The target is a glutathione transferase from fabids.

Target sequence: MTDKNKVVLYGFWACPFVKSVELALKIKGIPFAYVEEDFLNKSPELLKFNPVYKKVPVLVHNERPICESAIILEYIEEVWNNNGPSLLPQDPFKRSQIRFWVDFVKNQLYDSLLLSMKTEGEAQEKAMEEVKERLKVVEEQGLKSLLAEGSPFVNGDELGYLDIGMLTILGRYKIYEEFFGMKIMEEEEIPIVFSWLNRLIEHPIAKELGAPPKEKILGLLHITRQRFLQSPVAA

Starting binder: SPPNRGYAWQSKVLKKMKQIKLSKKIFETFEKAYDPDSEDGKEYLLFLISIGESLIKLFKEIGDTENAKKYEDKVKKLKQ

Predicted structure:
């Protein structure tokens, strides 16, 4: 008989999406084993558990793999809905609104940031302006209604799905600003998002998980950008 | 507008100089810590080569042939 609660997370030290899964597991109080993957040499286990994308995070629950951080977070909420605080509201309409903005953050905001990594010159500046415009959309159309007055997080007193999603995408914004030489978080333009994100960064569980050294993240960003710029049109 | 052409070129050069400054700082940090026999050796070597090649390109773009050659030599040695 396999252990019904055997949880193993395959990860990589630099990956913020792996950190998002670690956050969710710790918020829920779910014990797990962590397996560090080698950036250069992916293990046979990883390739077996995620043959399609061949990347981390992979959550292995009782020997069954769940891939993709967003899918993993939904899985955690469904399986352990009675463990610790809920990551989503109970009301179906409120759940749909949270999922809408998570989708926006992951598919619109993050895509603009990736485009900044893939482009140079005027195209890069335009992509970064799009990041800033999409942050204004989050401020004006989402967060003003979703962030209750007096609540530190969108989920209330605890981190939830949208809080984790934003922290995943932009928790390292100061490093990204240094890397690009461009401002992302303009407090006067997006004061609610600015304050919210900095509270997310300072959350005790997020701080407990720690952050990799800034120079290692910058080095990895450099390699990643060089690879993007070397593969322009093949997409 | 014609009056802003000089300012636009100066702004582009200043942006590249900031990129050079950051990339040099990162390169020097890894160069100082690099040990080919360490657990991190392969990873640091990849960082040094990647950042060094970016620096060569940036120095060539601003016409700094002396520093472009310096980093070409550094990268060549690292690849040996």
């Amino acid at each position: 008989m396999t252990d019904k609660n055997k949880v193993v997370l395959y990860g990589f030290w630099a990956c913020p999406f792996v950190k998002s899964v670690e956050l969710a597991l710790k918020i829920k109080g779910i014990p797990f084993a962590y397996v560090e993957e080698d950036f250069l040499n992916k293990s046979p286990e990883l390739l077996k558990f995620n043959p399609v994308y061949k990347k981390v995070p992979v959550l292995v629950h009782n020997e069954r793999p769940i891939c993709e951080s967003a899918i993993i977070l939904e899985y955690i909420e469904e399986v352990w809905n009675n463990n610790g605080p809920s990551l989503l509201p109970q009301d179906p309409f409120k759940r749909s609104q949270i999922r809408f903005w998570v989708d926006f953050v992951k598919n619109q905001l993050y895509d603009s940031l990736l485009l900044s990594m893939k482009t140079e010159g005027e195209a890069q500046e335009k992509a970064m302006e799009e990041v800033k415009e999409r942050l204004k959309v989050v401020e004006e159309q989402g967060l003003k209604s979703l962030l209750a007055e007096g609540s530190p997080f969108v989920n209330g007193d605890e981190l939830g799905y949208l809080d984790i999603g934003m922290l995943t995408i932009l928790g390292r914004y100061k490093i990204y600003e240094e890397f690009f030489g461009m401002k992302i978080m303009e407090e006067e333009e997006i004061p609610i998002v600015f304050s919210w994100l900095n509270r997310l960064i300072e959350h005790p569980i997020a701080k407990e998980l720690g952050a990799p050294p800034k120079e290692k993240i910058l080095g990895l960003l450099h390699i990643t950008r060089q690879r993007f710029l070397q593969s322009p049109v093949a997409a | 507008s014609p009056p802003n052409r000089g300012y636009a070129w100066q702004s582009k050069v200043l942006k590249k100089m900031k990129q050079i400054k950051l990339s040099k700082k990162i390169f020097e940090t890894f160069e100082k810590a690099y040990d080919p026999d360490s657990e991190d050796g392969k990873e640091y070597l990849l960082f040094l080569i990647s950042i060094g090649e970016s620096l060569i390109k940036l120095f060539k773009e601003i016409g700094d042939t002396e520093n472009a050659k310096k980093y070409e030599d550094k990268v060549k040695k690292l690849k040996q």

Every structure and every effect on binding here is a computational prediction, not a measurement.

## Variant 1: Ile51His

The binder's Ile51, on helix 2, rests against the target's His222. With histidine there, the binder is predicted to grip far more loosely than its parent, the best design so far. No reliable pose emerges, but the position may need a nonpolar side chain.

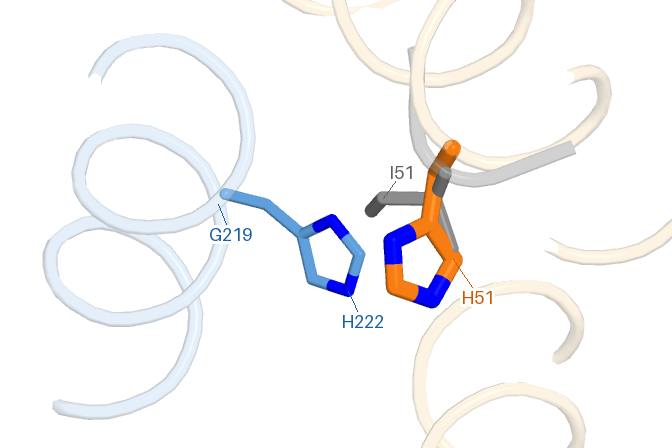
Ile51His overlaid on the parent's pose near target Gly219 and His222, with the old side chain gray, the new one orange and the target blue. These views use one predicted model apiece and draw its polar contacts as dashes; only those that persist from model to model count as bonds in the text.

## Variant 2: Ser50Glu

Neighboring Ser50 touches target Ile223 and hydrogen-bonds to Gln226. Glutamate lowers the predicted affinity and leaves the pose uncertain, perhaps because a charge sits poorly against isoleucine.

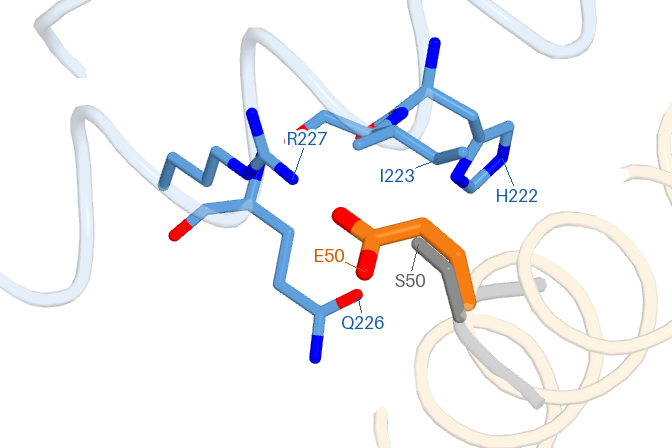
Ser50Glu overlaid on the parent's pose near target Ile223 and Gln226.

## Variant 3: Leu46Glu

Leu46, on helix 2, packs against target Leu40. With glutamate, the computed binding strength shrinks. The pose is unresolved, but losing a hydrophobic pairing is a likely cause.

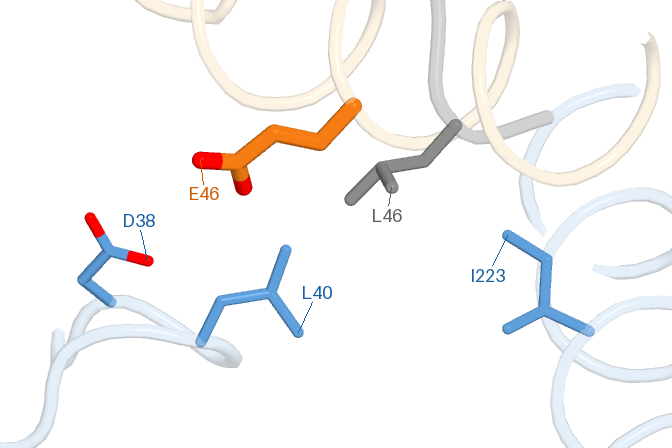
Leu46Glu near target Asp38, Leu40 and Ile223.

## Variant 4: Leu22Phe

Leu22, on helix 1, lies against target Glu178 and Phe179. Phenylalanine has essentially no net effect on modelled binding, so the parent stays. The ring keeps Glu178 and trades Phe179 for Leu218, apparently an even exchange.

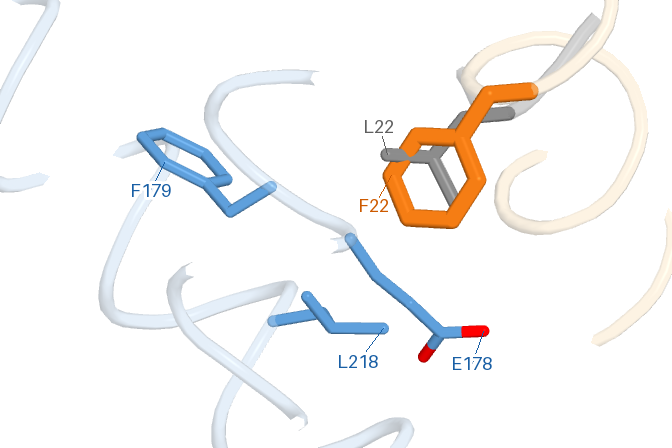
Leu22Phe near target Glu178, Phe179 and Leu218.

## Variant 5: Ser50Asp

Aspartate replaces the serine beside target Ile223 and Gln226. The predicted advantage goes to the parent. No dependable pose results, though a setback with both acids suggests that charge matters more than length.

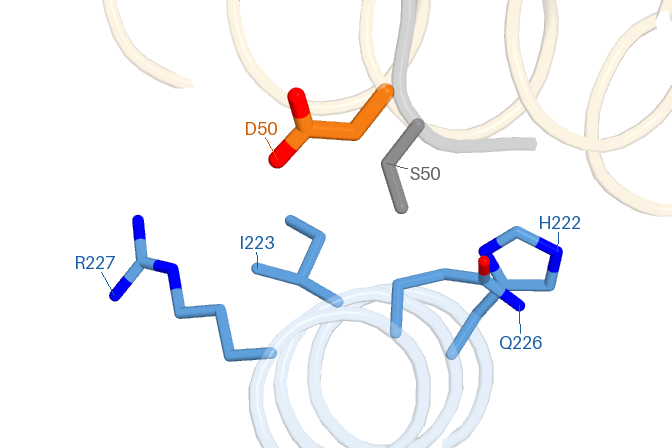
Ser50Asp near target Ile223 and Gln226.

## Variant 6: Leu22Asn, Glu43Gly, Leu46Glu, Glu53Gln

In the parent, Leu22 meets target Glu178 and Phe179, Glu43 grazes Trp13 and Lys216, Leu46 touches Leu40, and Glu53 hydrogen-bonds to Gln226. The variant is expected to hold on far more loosely. Its pose is uncertain; Leu46Glu already hurts alone, and glycine may also destabilize helix 2.

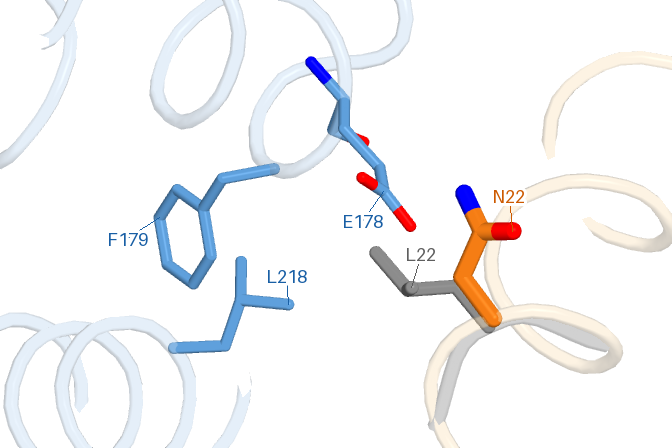
Leu22Asn overlaid on the parent's pose near target Glu178 and Phe179.

## Variant 7: Leu22His

Histidine replaces the leucine against target Glu178 and Phe179. The substitution decreases computed affinity. Without a trustworthy pose, it is unclear why this ring fares worse than phenylalanine.

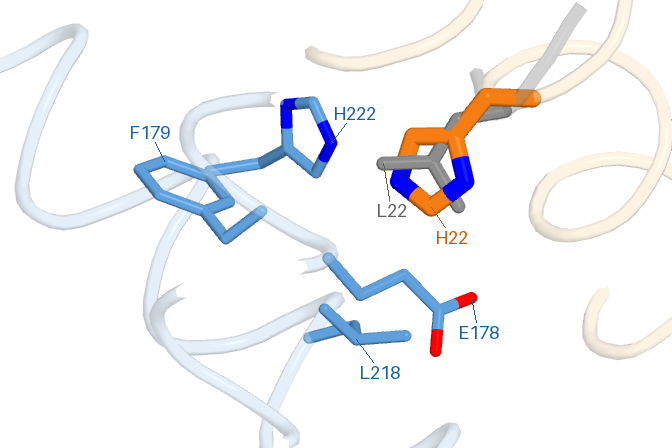
Leu22His near target Glu178, Phe179 and Leu218.

## Variant 8: Leu22Arg, Phe47Trp, Ser50Thr, Ile51Glu

Binder Leu22 contacts target Glu178 and Phe179, while binder Phe47, Ser50 and Ile51 line the target helix spanning Gly219 to Gln226. Predicted binding strength falls sharply. No clear pose emerges, and a charge at position 51 is just one plausible culprit.

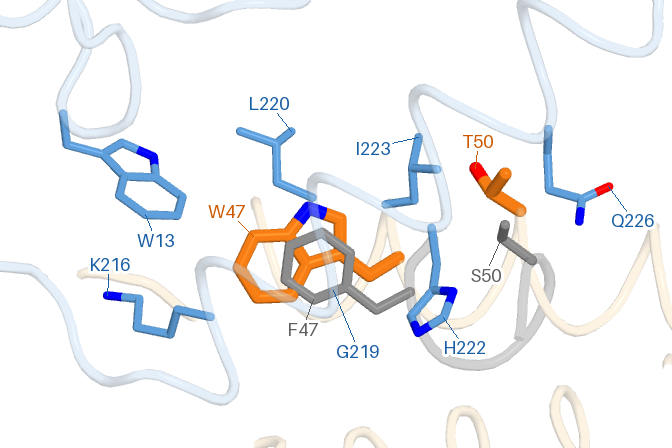
Phe47Trp and Ser50Thr near target Gly219, Ile223 and Gln226.

## Variant 9: Thr29Tyr, Phe30Glu

On helix 1, Thr29 and Phe30 both touch target Glu215, and Phe30 also meets Lys216. Replacing both brings a large predicted impairment. The pose is unreliable, but the new glutamate may sacrifice aromatic packing and repel Glu215.

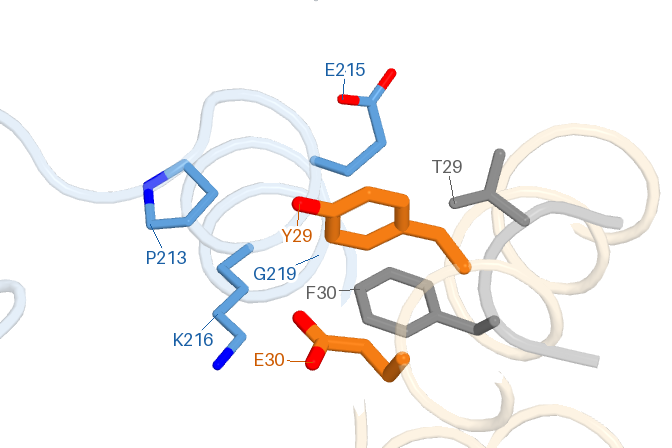
Thr29Tyr and Phe30Glu near target Glu215 and Lys216.

## Variant 10: Ile26Leu

Ile26, on helix 1, leans on target Leu218. The prediction strongly favors the leucine variant, which becomes the parent.

Leu26 keeps Leu218 and also reaches target Glu215. On helix 2, Phe47, Ser50 and Glu53 gain packing against target Leu220, His222 and Gln226, respectively, while binder Lys15, Leu22 and Ser23 lose contacts. Moving the side chain's branch away from the backbone may let both helices settle more snugly.

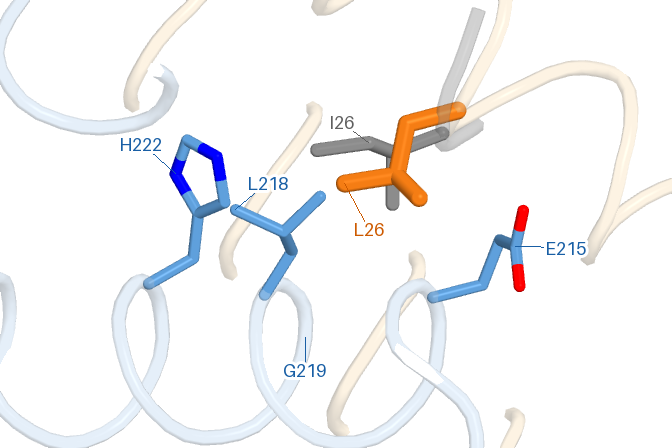
Ile26Leu near target Glu215 and Leu218.

## Variant 11: Lys12Arg, Lys15Arg

Earlier on helix 1, Lys12 only brushes target Glu122, and Lys15 now has no steady partner. With both arginines, the binder is predicted to grip more tightly, and the pair carries forward.

Both form salt bridges with target Glu125. Arg15 also hydrogen-bonds to the backbone of target Phe180 and packs against Gly181 and Met182. Arginine's reach and broad, hydrogen-bonding tip probably suit this patch, though neither substitution is tested alone.

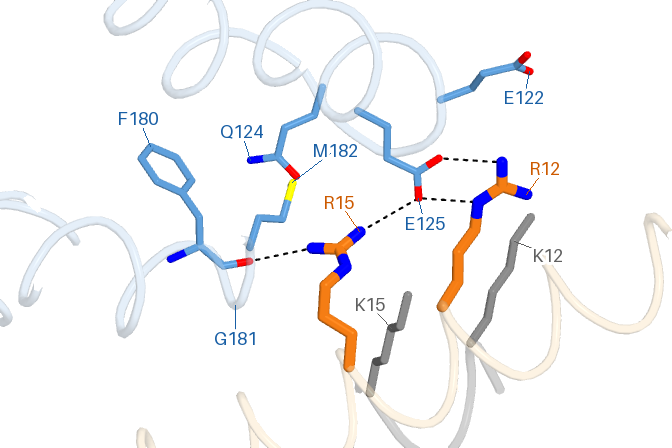
Lys12Arg and Lys15Arg near target Glu125, Phe180 and Met182.

## Variant 12: Phe47Trp, Ser50His

Phe47 now covers target Lys216, Gly219, Leu220 and Ile223, while Ser50 touches His222 and Ile223. The substitutions greatly reduce modelled affinity.

Trp47 loses target Leu220, His50 exchanges His222 for Gln226, and binder Phe30 and Glu43 lose their interactions with Lys216. Together, the larger side chains may wedge the surfaces apart.

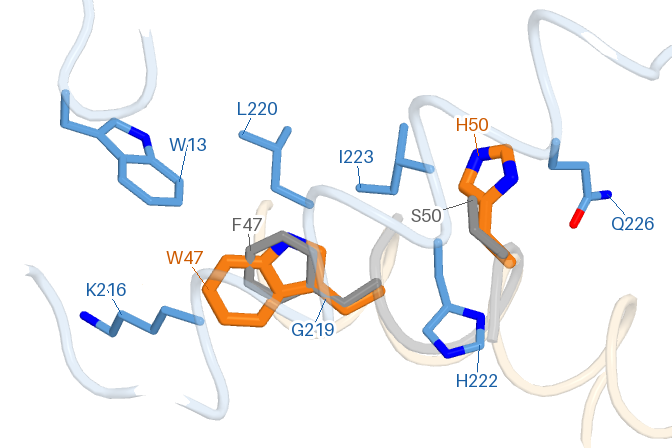
Phe47Trp and Ser50His near target Leu220, His222 and Ile223.

## Variant 13: Gln19Leu, Leu22Gln, Glu43Leu, Ser54Ala

On helix 1, Gln19 hydrogen-bonds to the backbone of target Phe179 and Phe180, and Leu22 touches Glu178. On helix 2, Glu43 forms a salt bridge with target Lys216, and Ser54 hydrogen-bonds to His222 and Gln226. Predicted binding strength grows, making this variant the parent.

Leu19 packs against target Phe180 and Gly181, Gln22 keeps Glu178, Leu43 finds Phe39, and Ala54 only skims its old partners. Binder Arg15 swaps its salt bridge for a hydrogen bond to target Gln124. Hydrophobic packing may outweigh polar bonds that must compete with water, but the credit belongs to the whole set.

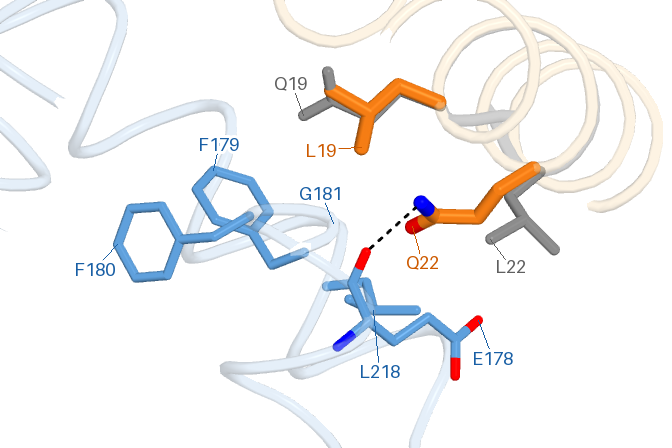
Gln19Leu and Leu22Gln near target Glu178, Phe180 and Gly181.

## Variant 14: Leu26Glu, Ser50Tyr

Leu26 sits against target Glu215 and Leu218, and Ser50 against His222 and Ile223. Changing both severely impairs computed binding.

Glu26 keeps Leu218 and hydrogen-bonds to His222, but lies near the target's negative Glu178. Tyr50 adds contacts with target Gln226 and Val233. Repulsion, crowding or both may outweigh these additions.

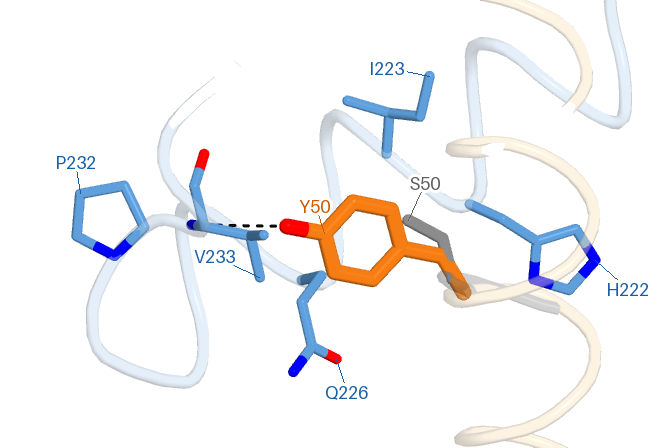
Ser50Tyr near target His222, Ile223, Gln226 and Val233.

## Variant 15: Phe47Ile

Isoleucine replaces the ring covering target Lys216, Gly219, Leu220 and Ile223. The prediction is roughly a tie, and the parent stays. Ile47 retains only Gly219 and Ile223, suggesting that these are the contacts that matter most here.

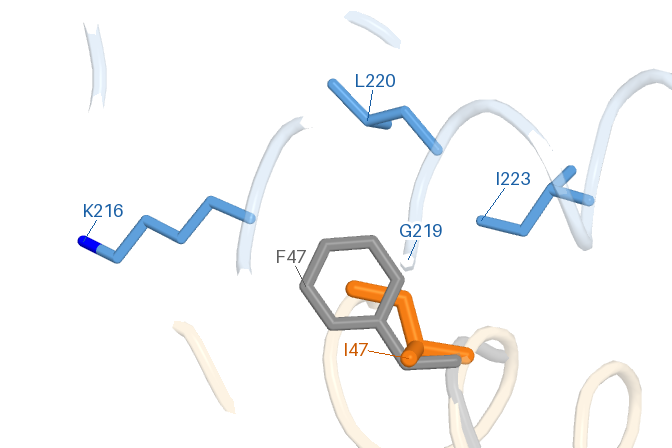
Phe47Ile near target Gly219, Leu220 and Ile223.

## Variant 16: Arg15Lys

Arg15 hydrogen-bonds to target Gln124 and the Phe180 backbone, and lies against Gly181 and Met182. With lysine restored, the binder is expected to grip about as tightly, so the parent is kept. Lys15 preserves only the packing, hinting that the hydrogen bonds add little.

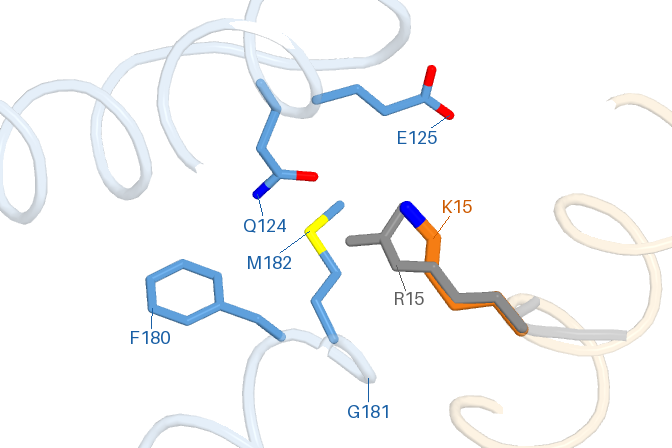
Arg15Lys near target Gln124, Gly181 and Met182.

## Variant 17: Leu26Phe, Phe30Gln, Asp40Gly, Lys57Glu

Leu26 and Phe30 together cover target Glu215, Lys216 and Leu218. On helix 2, Asp40 grazes target Lys216, and Lys57 forms a salt bridge with Glu120. The substitutions sharply decrease predicted affinity. With no credible pose, disrupted packing and repulsion from Glu120 are only possible explanations.

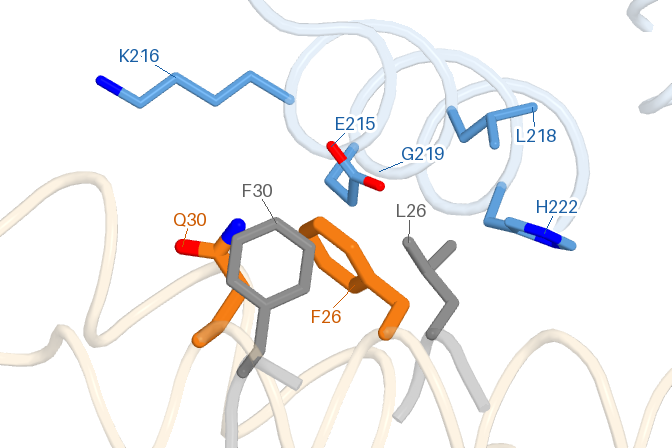
Leu26Phe and Phe30Gln near target Glu215, Lys216 and Leu218.

## Variant 18: Leu43Val, Ile51Val

Leu43 touches target Phe39, and Ile51 touches target His222. With both valines, modelled binding strength holds about steady, and the parent remains. Val43 shifts to target Leu40 while Val51 keeps His222, so smaller nonpolar side chains seem sufficient.

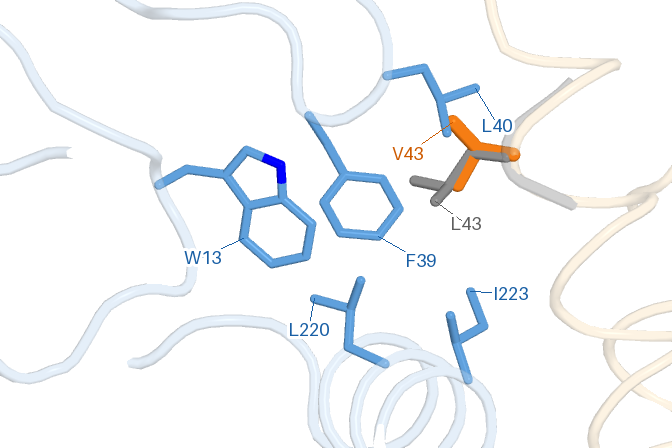
Leu43Val near target Phe39 and Leu40.

## What the target wants

The best design is variant 13, predicted to bind far better than the start. It carries Lys12Arg, Lys15Arg, Gln19Leu, Leu22Gln, Ile26Leu, Glu43Leu and Ser54Ala.

Final binder: SPPNRGYAWQSRVLRKMKLIKQSKKLFETFEKAYDPDSEDGKLYLLFLISIGEALIKLFKEIGDTENAKKYEDKVKKLKQ

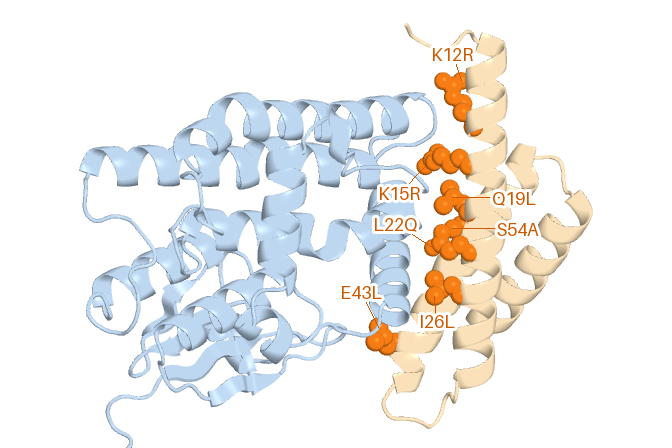
The final complex, with the target pale blue, the binder pale orange and the substituted side chains as orange spheres.

The predictions favor close, mostly nonpolar packing along the target helix from Glu215 to Gln226. Leucine at binder position 26 is the clearest single gain. Around it, the best design keeps Phe30, Phe47, a small Ser50 and Ile51, with isoleucine tolerated at 47 and valine at 51.

Beyond this core, they favor hydrophobic residues at binder positions 43 and 46, facing target Phe39 and Leu40. Binder Leu19 against target Phe180 and Arg12 beside target Glu125 each belong to a favorable group of substitutions. Position 15 accepts arginine or lysine.

They argue against acids at binder positions 46 and 50, and histidine at 22 or 51. Bulky replacements at 47 and 50, polar residues at 30, and glutamate or phenylalanine at 26 also look best avoided, though that evidence comes only from combined substitutions.